Mutating an antibody Fv against a DUF6950 domain-containing protein

The starting design is an antibody Fv, modelled with both variable domains resting against the helices, strands and loops of a DUF6950 domain-containing protein from Betaproteobacteria.

Target sequence: MKLHDYITGHLGRPFEWGKHDCVLFAVGWLEQTTGRDFLGPYKPWGSAIEAARKVAKAGGLDLLFDQQLAPINPHRAVDGDLAIIRGTAYLFSGAHVVSVGEEGLVFKDRLEAAYAWSHQIQKEEA

Starting design: VH: QVQLVQSGAEVKKPGSSVKVSCKASGGNFRNYVTHWVRQAPGQGLEWMGGISPRLDTTDYNQRFKGRVTITADESTSTAYMELSSLRSEDTAVYYCARIGEMDDDDELRDYWGQGTLVTVSS VL: DIVMTQTPLSLSVTPGQPASISCRSSQSLVGSFASLNLHWYLQKPGQSPQLLIYFISSRASGVPDRFSGSGSGTDFTLKISRVEAEDVGVYYCMQGDDFILTFGQGTKLEIK

The two are predicted to dock like this:
């Protein structure tokens, strides 16, 4: 599935921790493109607080992704690459980064991303 | 058990620099951000910046506008904060901290250094 | 950037009475993973800050059950059901993400 189809397929989905949230939106795309299981023992979750505890147990969002994907300069990121902004996962899409919020998709200027990882360049599985 | 031990108190003149060290023992130094937080006498906690050794990245509070340099040495598990062009307003206790680590008992832990008093006076 | 605003900045309480401290963010955190990293600290006189409440409402190890945290969106509250003499100090809310920390101004709690 191409990134545009993935993003548009999520238009109008209601936000729900553990089913359709900012972590699962980014991970759903990355798992589809890489074939990897990013969350492993840390899923599922049924609430915001449970999600926070499980991500912390994994060492944080940055460590969770950095263990499997190559970090890149955000200015060189391409569509489908991962960004983290203020502890929230986003996907690069053109001039923006996109995630999921309570009222639907959330878009930010891609220049707000200080950290990025490639969805195309993977680290060896341990 | 994680411990953060900071270098000792310093007395500095205006216009000089100070470099405070923070040695970590226990835990995984590479995987966690070391933050620097200061507190002027009678004032609140003020975040200065932090460093992630794993990501080789450093973030700074823009309020300090290039006067702060934060570095890390993985071989000694030590983070450093250097504040330049010191002013009397920089008199404060400087803390290092590792925030939000989930331990083996599923408890969230913070680890704070003991604080380093830096006094800036003529 | 997010600004965390605490009220009141000073609180004087008779022992045994309740206390309530509010923390408000300048941006809504609902539906954001960042909203989950809302923590409360107590700094007792002469000490480093110590974690009281993490992830909005979870008590840190060793913290008495008279402390509770709640909130969502922009508004968060720390409550002490019965203030004791050992509770004196300055209380801070803090919102943290992977790399950036934002503290409230602090609330000084004193005993009448």
């Amino acid at each position: 599935m191409k990134l545009h189809d993935y993003i548009t397929g999520h238009l109008g989905r209601p936000f729900e921790w553990g089913k359709h949230d900012c972590v699962l939106f980014a991970v759903g795309w990355l798992e589809q493109t890489t074939g990897r299981d990013f969350l492993g023992p840390y899923k599922p979750w049924g609430s915001a607080i449970e999600a926070a505890r499980k991500v912390a147990k994994a060492g944080g969002l940055d460590l969770l992704f950095d263990q499997q994907l190559a970090p890149i300069n955000p200015h060189r990121a391409v569509d489908g690459d991962l960004a983290i902004i203020r502890g929230t996962a986003y996907l690069f899409s053109g001039a923006h980064v996109v995630s999921v919020g309570e009222e639907g998709l959330v878009f930010k200027d891609r220049l707000e991303a200080a950290y990025a990882w490639s969805h195309q360049i993977q680290k060896e599985e341990a | 058990q994680v411990q953060l031990v900071q270098s000792g108190a310093e007395v500095k003149k205006p216009g000089s620099s100070v470099k405070v060290s923070c040695k970590a023992s226990g835990g995984n130094f590479r995987n966690y951000v070391t933050h620097w937080v200061r507190q002027a006498p009678g004032q609140g906690l003020e975040w200065m910046g932090g460093i992630s050794p794993r990501l080789d990245t450093t973030d700074y509070n823009q309020r300090f506008k290039g006067r702060v340099t934060i570095t890390a040495d993985e071989s000694t598990s030590t983070a450093y904060m250097e504040l330049s062009s010191l002013r009397s307003e920089d008199t404060a206790v400087y803390y290092c901290a590792r925030i939000g680590e989930m331990d083996d008992d599923d408890e969230l832990r913070d680890y704070w250094g003991q604080g380093t008093l830096v006094t800036v006076s003529s | 950037d997010i600004v965390m605003t605490q009220t009141p900045l000073s609180l004087s309480v008779t022992p045994g009475q309740p206390a309530s401290i509010s923390c408000r963010s300048s941006q809504s955190l609902v539906g954001s993973f960042a909203s989950l990293n809302l923590h409360w600290y107590l700094q007792k006189p002469g000490q480093s800050p110590q974690l009281l409440i993490y992830f909005i409402s979870s008590r840190a190890s060793g913290v008495p059950d008279r402390f509770s945290g709640s909130g969502s969106g922009t508004d968060f509250t720390l409550k002490i059901s019965r203030v004791e003499a050992e509770d004196v100090g300055v209380y801070y809310c803090m919102q943290g993400d992977d790399f950036i920390l934002t503290f409230g101004q602090g609330t000084k709690l004193e005993i009448k």

Binder residues carry H: for the heavy chain or L: for the light chain, and target residues have no prefix. Numbering is sequential along each chain. The structures are computed, as is every verdict on whether binding rises, falls or holds; nothing is measured.

In CDR-L1, L:F33 lies among W17, A51, A52, V55 and L61. Salt bridges join L:D97 to R86, H:R54 to D66 and H:D106 to K57. Each round mutates the parent sequence, meaning the best design so far, and is compared with it.

Problem 1. Is L:I100T expected to increase the affinity of the binder for the target?

Solution. No; little change is expected. Isoleucine at this CDR-L3 position rests against R86, which the smaller threonine only grazes. The hydrogen bond from H:D59 to Y115 also goes, with no evident net cost. The parent sequence stays.

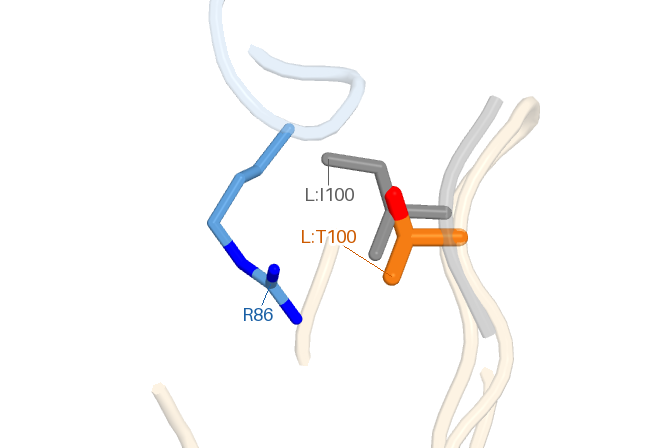
L:I100T beside R86, with the old side chain gray, the new one orange and the target blue. Dashes in these pictures mark polar contacts in a single prediction; only those that persist from model to model count as bonds in the text.

Problem 2. For H:T58A with L:F33L, indicate the direction of any change in predicted binding.

Solution. Upward: predicted binding improves, and both mutations are carried forward. Leucine keeps the hydrophobic partners of L:F33 and adds V23, which suggests a better fit to the pocket. H:58, in CDR-H2, has no lasting target contact before or after, but this round cannot separate the two effects.

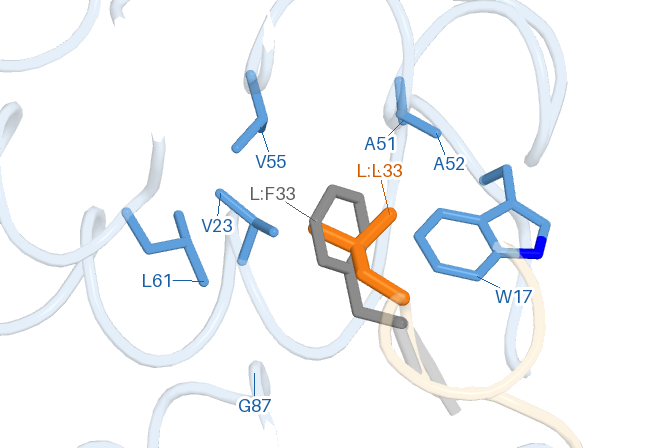
L:F33L among W17, V23, A51, A52, V55 and L61.

Problem 3. Report the expected binding outcome of L:L36S relative to the parent sequence.

Solution. Likely improved, and the mutation is kept. This CDR-L1 leucine touches A48, I49 and A52. Serine stays against I49 and hydrogen bonds to the backbone of A48 and I49. Backbone groups near the start of a helix often lack partners, which may be why a small hydroxyl suits this spot.

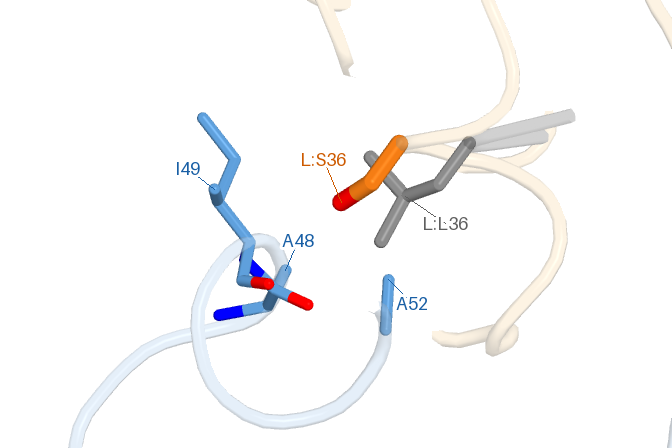
L:L36S beside A48, I49 and A52.

Problem 4. Tag the variant carrying H:D56G and L:I100T as better, worse or tie.

Solution. Better, by prediction, and both mutations join the parent sequence. H:56, in CDR-H2, makes no persistent target contact in either form. L:T100 again draws back from R86, while L:I2 and L:L29 now reach it and H:D59 settles against Y115. Since L:I100T alone ties in round 1, glycine or the combination may help, perhaps by letting the loops adjust.

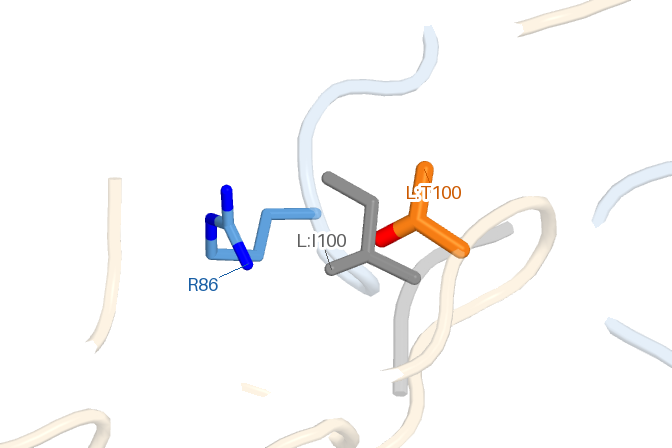
L:I100T beside R86.

Problem 5. Does H:R54M weaken or strengthen the modelled association with the target?

Solution. It weakens it in the model and is dropped. In the parent sequence this CDR-H2 arginine forms salt bridges with both D62 and D66. Methionine lies along D62, L63 and D66 but has no charge to offer, the likely reason for the loss. H:D59 also lets go of Y115.

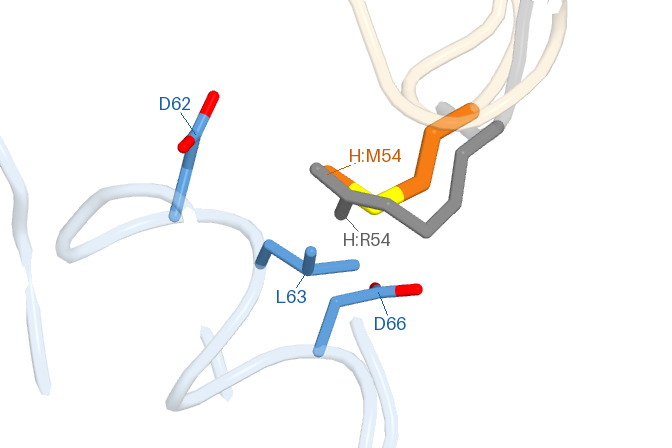
H:R54M beside D62, L63 and D66.

Problem 6. L:S32F with L:S36K: keep or toss, binding-wise?

Solution. Toss; predicted binding worsens greatly. L:S32, in CDR-L1, hydrogen bonds to T88 and the backbone of R86 and G87, whereas phenylalanine merely leans on T88 and V106. Lysine at L:36 touches A48 and I49 without serine's bond to A48, and L:L33 loses its backbone bond to G87. The lost polar network probably matters, though neither mutation is isolated.

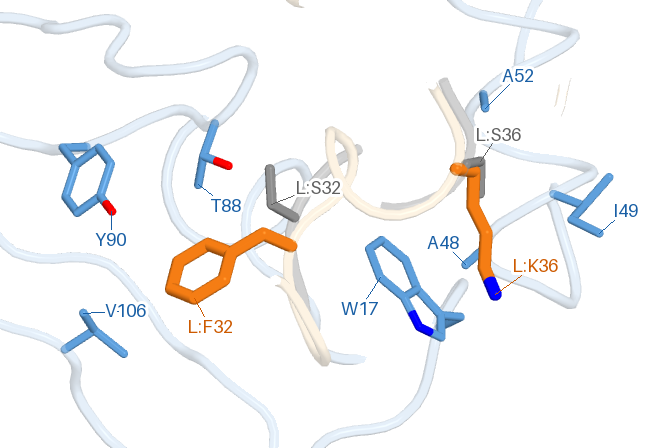
L:S32F and L:S36K with W17, A48, I49, T88 and V106.

Problem 7. Are H:R54K and L:L33I together expected to increase affinity?

Solution. No; a large decrease is expected, and neither is kept. Lysine retains the salt bridge to D66 but misses D62. Isoleucine gains A52 but loses L61 and the backbone bond to G87. Both swaps look conservative, yet lysine's smaller charged group and isoleucine's branching near the backbone could each spoil the geometry.

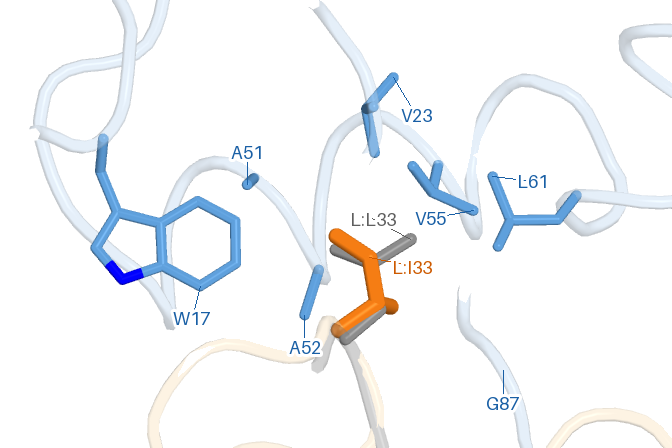
L:L33I among W17, V23, A52, V55, L61 and G87.

Problem 8. For L:L33F, indicate the direction of any change in predicted binding.

Solution. Downward: predicted binding deteriorates, so leucine stays. The ring keeps the backbone bond to G87 and reaches C22 and W45, but gives up L61. Reaching more residues apparently does not mean fitting better. This single reversal supports a role for leucine in the gain of round 2.

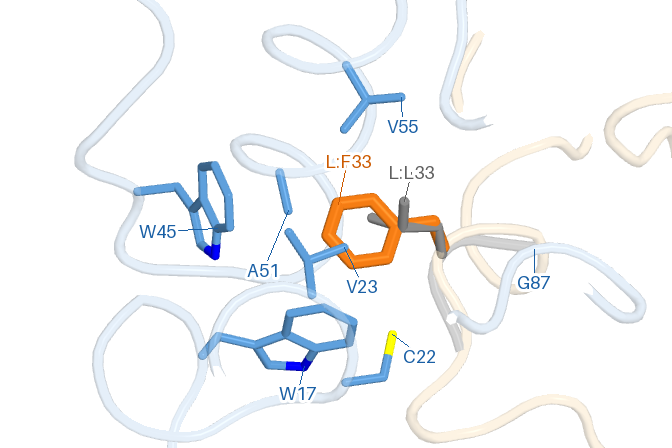
L:L33F among W17, C22, V23, W45, V55 and G87.

Problem 9. Report the expected binding outcome of L:I56V with L:F99R.

Solution. Likely comparable to the parent sequence, which stays. Valine in CDR-L2 makes firmer contact with I49. In CDR-L3, arginine trades phenylalanine's contacts with D62 and Y115 for a salt bridge to D62 and a hydrogen bond to the I84 backbone. Meanwhile H:R54 loses its own bridge to D62 and H:D59 loses Y115, so gains and losses may cancel.

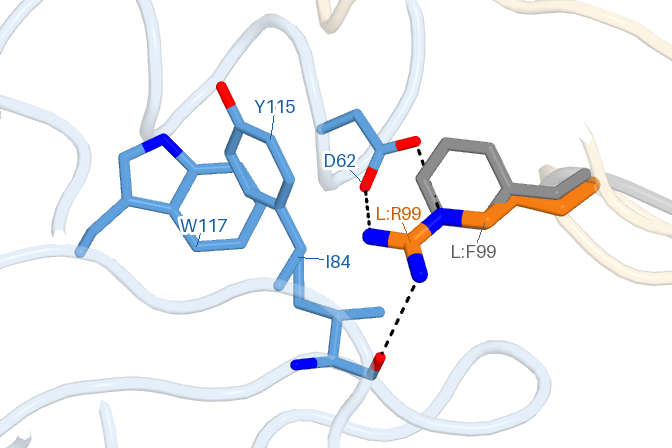
L:F99R with D62, I84, Y115 and W117.

Problem 10. Tag the variant carrying L:S36T and L:F55L as better, worse or tie.

Solution. Worse, as computed, and both are discarded. Threonine touches A48 and I49 but, despite its hydroxyl, misses the bond to the A48 backbone. In CDR-L2, L:F55 spans A52, R53 and A56, while leucine reaches only R53. Either loss could account for the decline.

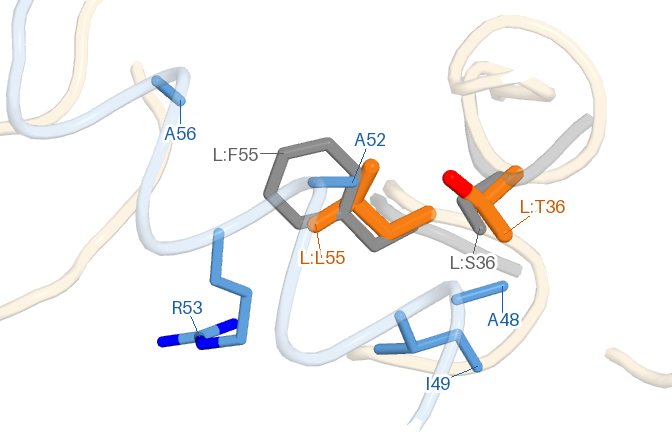
L:F55L and L:S36T along A48, I49, A52, R53 and A56.

Problem 11. Does L:S36F weaken or strengthen the modelled association?

Solution. It is predicted to weaken it, so serine remains. Phenylalanine covers A48 and I49, but its ring cannot replace the hydrogen bond, and nearby L:L33 slips off L61. As in round 3, the site seems to prefer a small polar group to hydrophobic bulk.

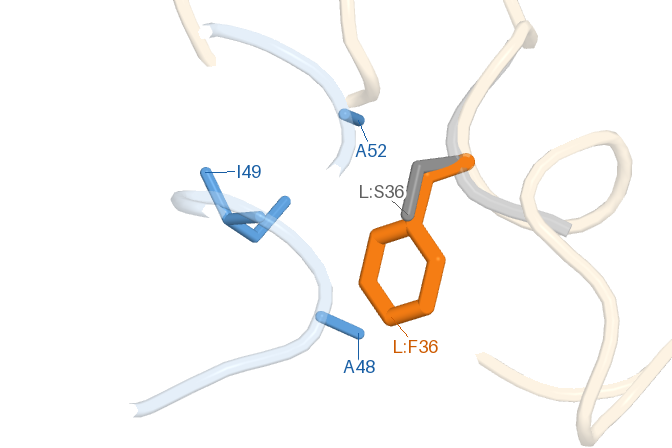
L:S36F beside A48, I49 and A52.

Problem 12. L:Y54W with L:I56R: keep or toss, binding-wise?

Solution. Toss; computed binding is much worse. Framework residue L:Y54 only brushes R53, and tryptophan lies against I49 instead. Arginine at L:56 exchanges a faint contact with I49 for a salt bridge to E102. Farther away, H:D59 loses Y115 and L:L29 loses R86, suggesting that the new contacts come at the price of a shifted binder.

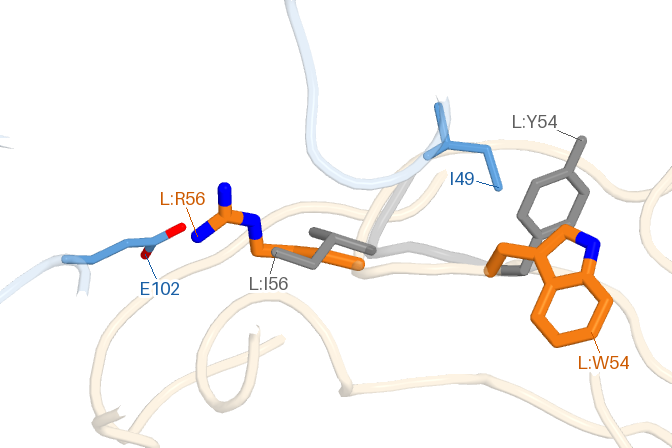
L:Y54W and L:I56R with I49 and E102, the old binder laid onto the new pose.

Problem 13. Are L:L33F and L:T100I together expected to increase affinity?

Solution. No; a large decrease is expected, and the parent sequence stands. Phenylalanine again swaps L61 for C22 and W45, while isoleucine regains close contact with R86. The drop exceeds that of L:L33F alone, hinting that threonine is useful at L:100 in this background, although the contacts do not show why.

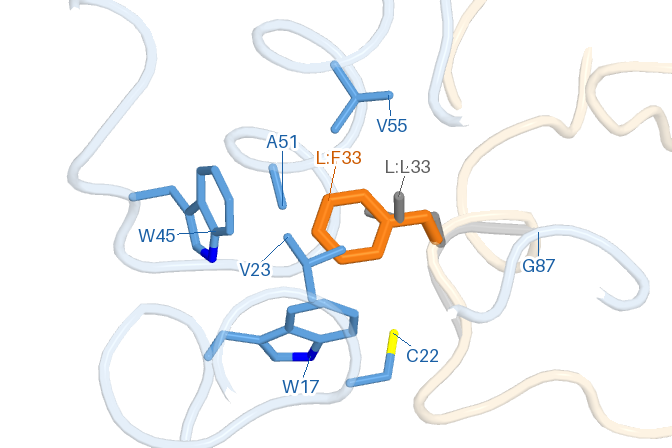
L:L33F among W17, C22, V23, W45, A51 and V55.

Problem 14. For H:R54Y with L:S32L, indicate the direction of any change in predicted binding.

Solution. Sharply downward in the prediction, and neither is retained. Tyrosine hydrogen bonds to D62 but forfeits both salt bridges. Leucine touches T88 without any of serine's hydrogen bonds, and L:L33 loses W17 and its bond to G87. Both sites lose polar interactions, so both may contribute.

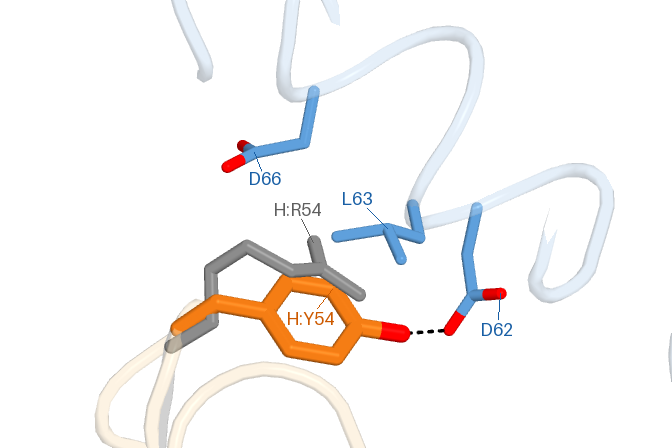
H:R54Y beside D62, L63 and D66.

Problem 15. Report the expected binding outcome of H:D59E with L:L29Y.

Solution. Likely comparable, so the parent sequence is unchanged. Glutamate in CDR-H2 preserves aspartate's hydrogen bond and close contact with Y115. Tyrosine in CDR-L1 only skims R86, where leucine rests against it, and L:I2 loses R86 too. These particular contacts with R86 appear dispensable here.

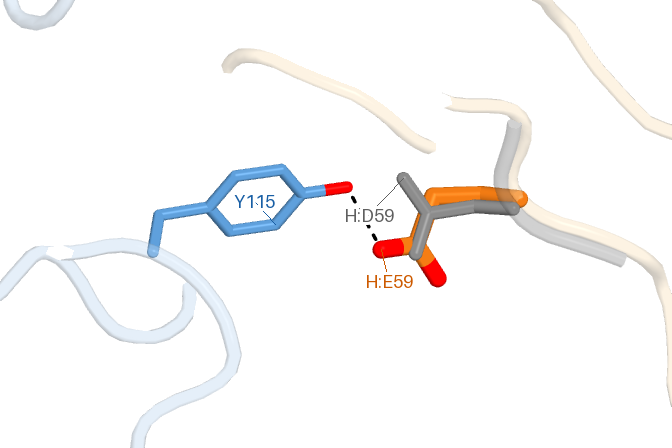
H:D59E beside Y115.

Problem 16. Tag the L:F55W variant as better, worse or tie.

Solution. Worse, by a wide predicted margin, so phenylalanine stays. Both rings meet A52, R53 and A56, so the local partners do not explain the result. Elsewhere, L:S32 loses its bond to the R86 backbone, L:L29 leaves R86 and H:D59 sits less closely on Y115. The larger ring may nudge the binder out of position.

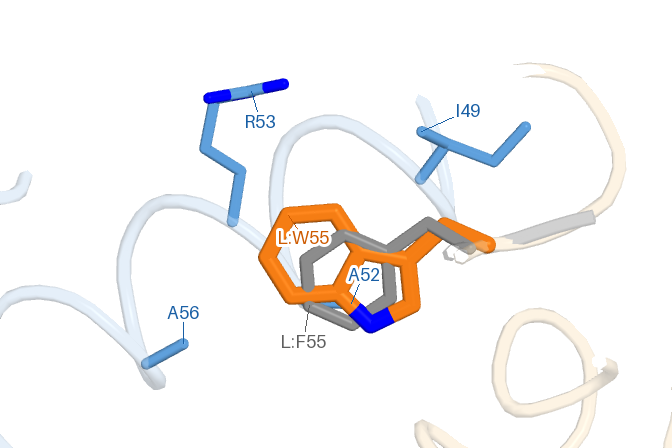
L:F55W with I49, A52, R53 and A56.

Problem 17. Does H:M102Y weaken or strengthen the modelled association?

Solution. It weakens it in the model and is set aside. Both side chains at this CDR-H3 position contact A56 and K57, but with tyrosine the backbone hydrogen bond from H:D106 to R53 disappears. Flexible methionine may be easier for the loop to accommodate than a rigid ring.

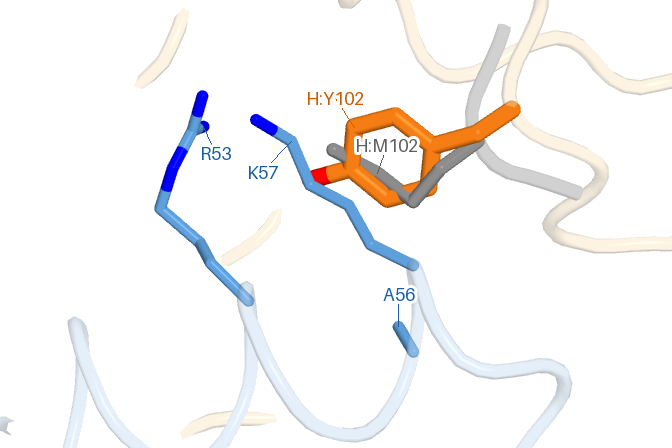
H:M102Y beside R53, A56 and K57.

The best design overall is the parent sequence established in round 4, carrying H:D56G, H:T58A, L:F33L, L:L36S and L:I100T. It is predicted to bind far better than the starting design, and its interface is modelled with confidence.

Final design: VH: QVQLVQSGAEVKKPGSSVKVSCKASGGNFRNYVTHWVRQAPGQGLEWMGGISPRLGTADYNQRFKGRVTITADESTSTAYMELSSLRSEDTAVYYCARIGEMDDDDELRDYWGQGTLVTVSS VL: DIVMTQTPLSLSVTPGQPASISCRSSQSLVGSLASSNLHWYLQKPGQSPQLLIYFISSRASGVPDRFSGSGSGTDFTLKISRVEAEDVGVYYCMQGDDFTLTFGQGTKLEIK

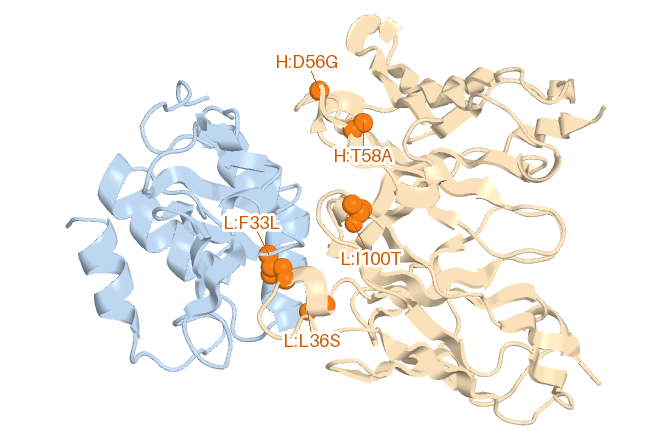
The final complex, with the target pale blue, the binder pale orange and side chains that differ from the start as orange spheres.

The predictions favor a binder whose CDR-L1 combines a well-fitted hydrophobic residue with small hydrogen-bonding ones. Leucine at L:33 fills the pocket of W17, V23, A51, V55 and L61, serine at L:36 bonds to the A48 backbone, and serine at L:32 bonds to R86, G87 and T88, though L:32 is only tested in pairs. They also favor arginine at H:54 to bridge D62 and D66, with phenylalanine at L:55 and methionine at H:102 along the helix from A52 to K57. Either acidic side chain at H:59 can engage Y115, while the salt bridges from L:D97 to R86 and H:D106 to K57 persist untested. H:G56, H:A58 and L:T100 belong to the favored design, but their separate contributions are uncertain.

The predictions disfavor extra bulk at L:33, L:36, L:55 and H:102, and probably at L:32, as well as removal of the charge at H:54. They also give no reward here to variants that gain a salt bridge while giving up established contacts elsewhere.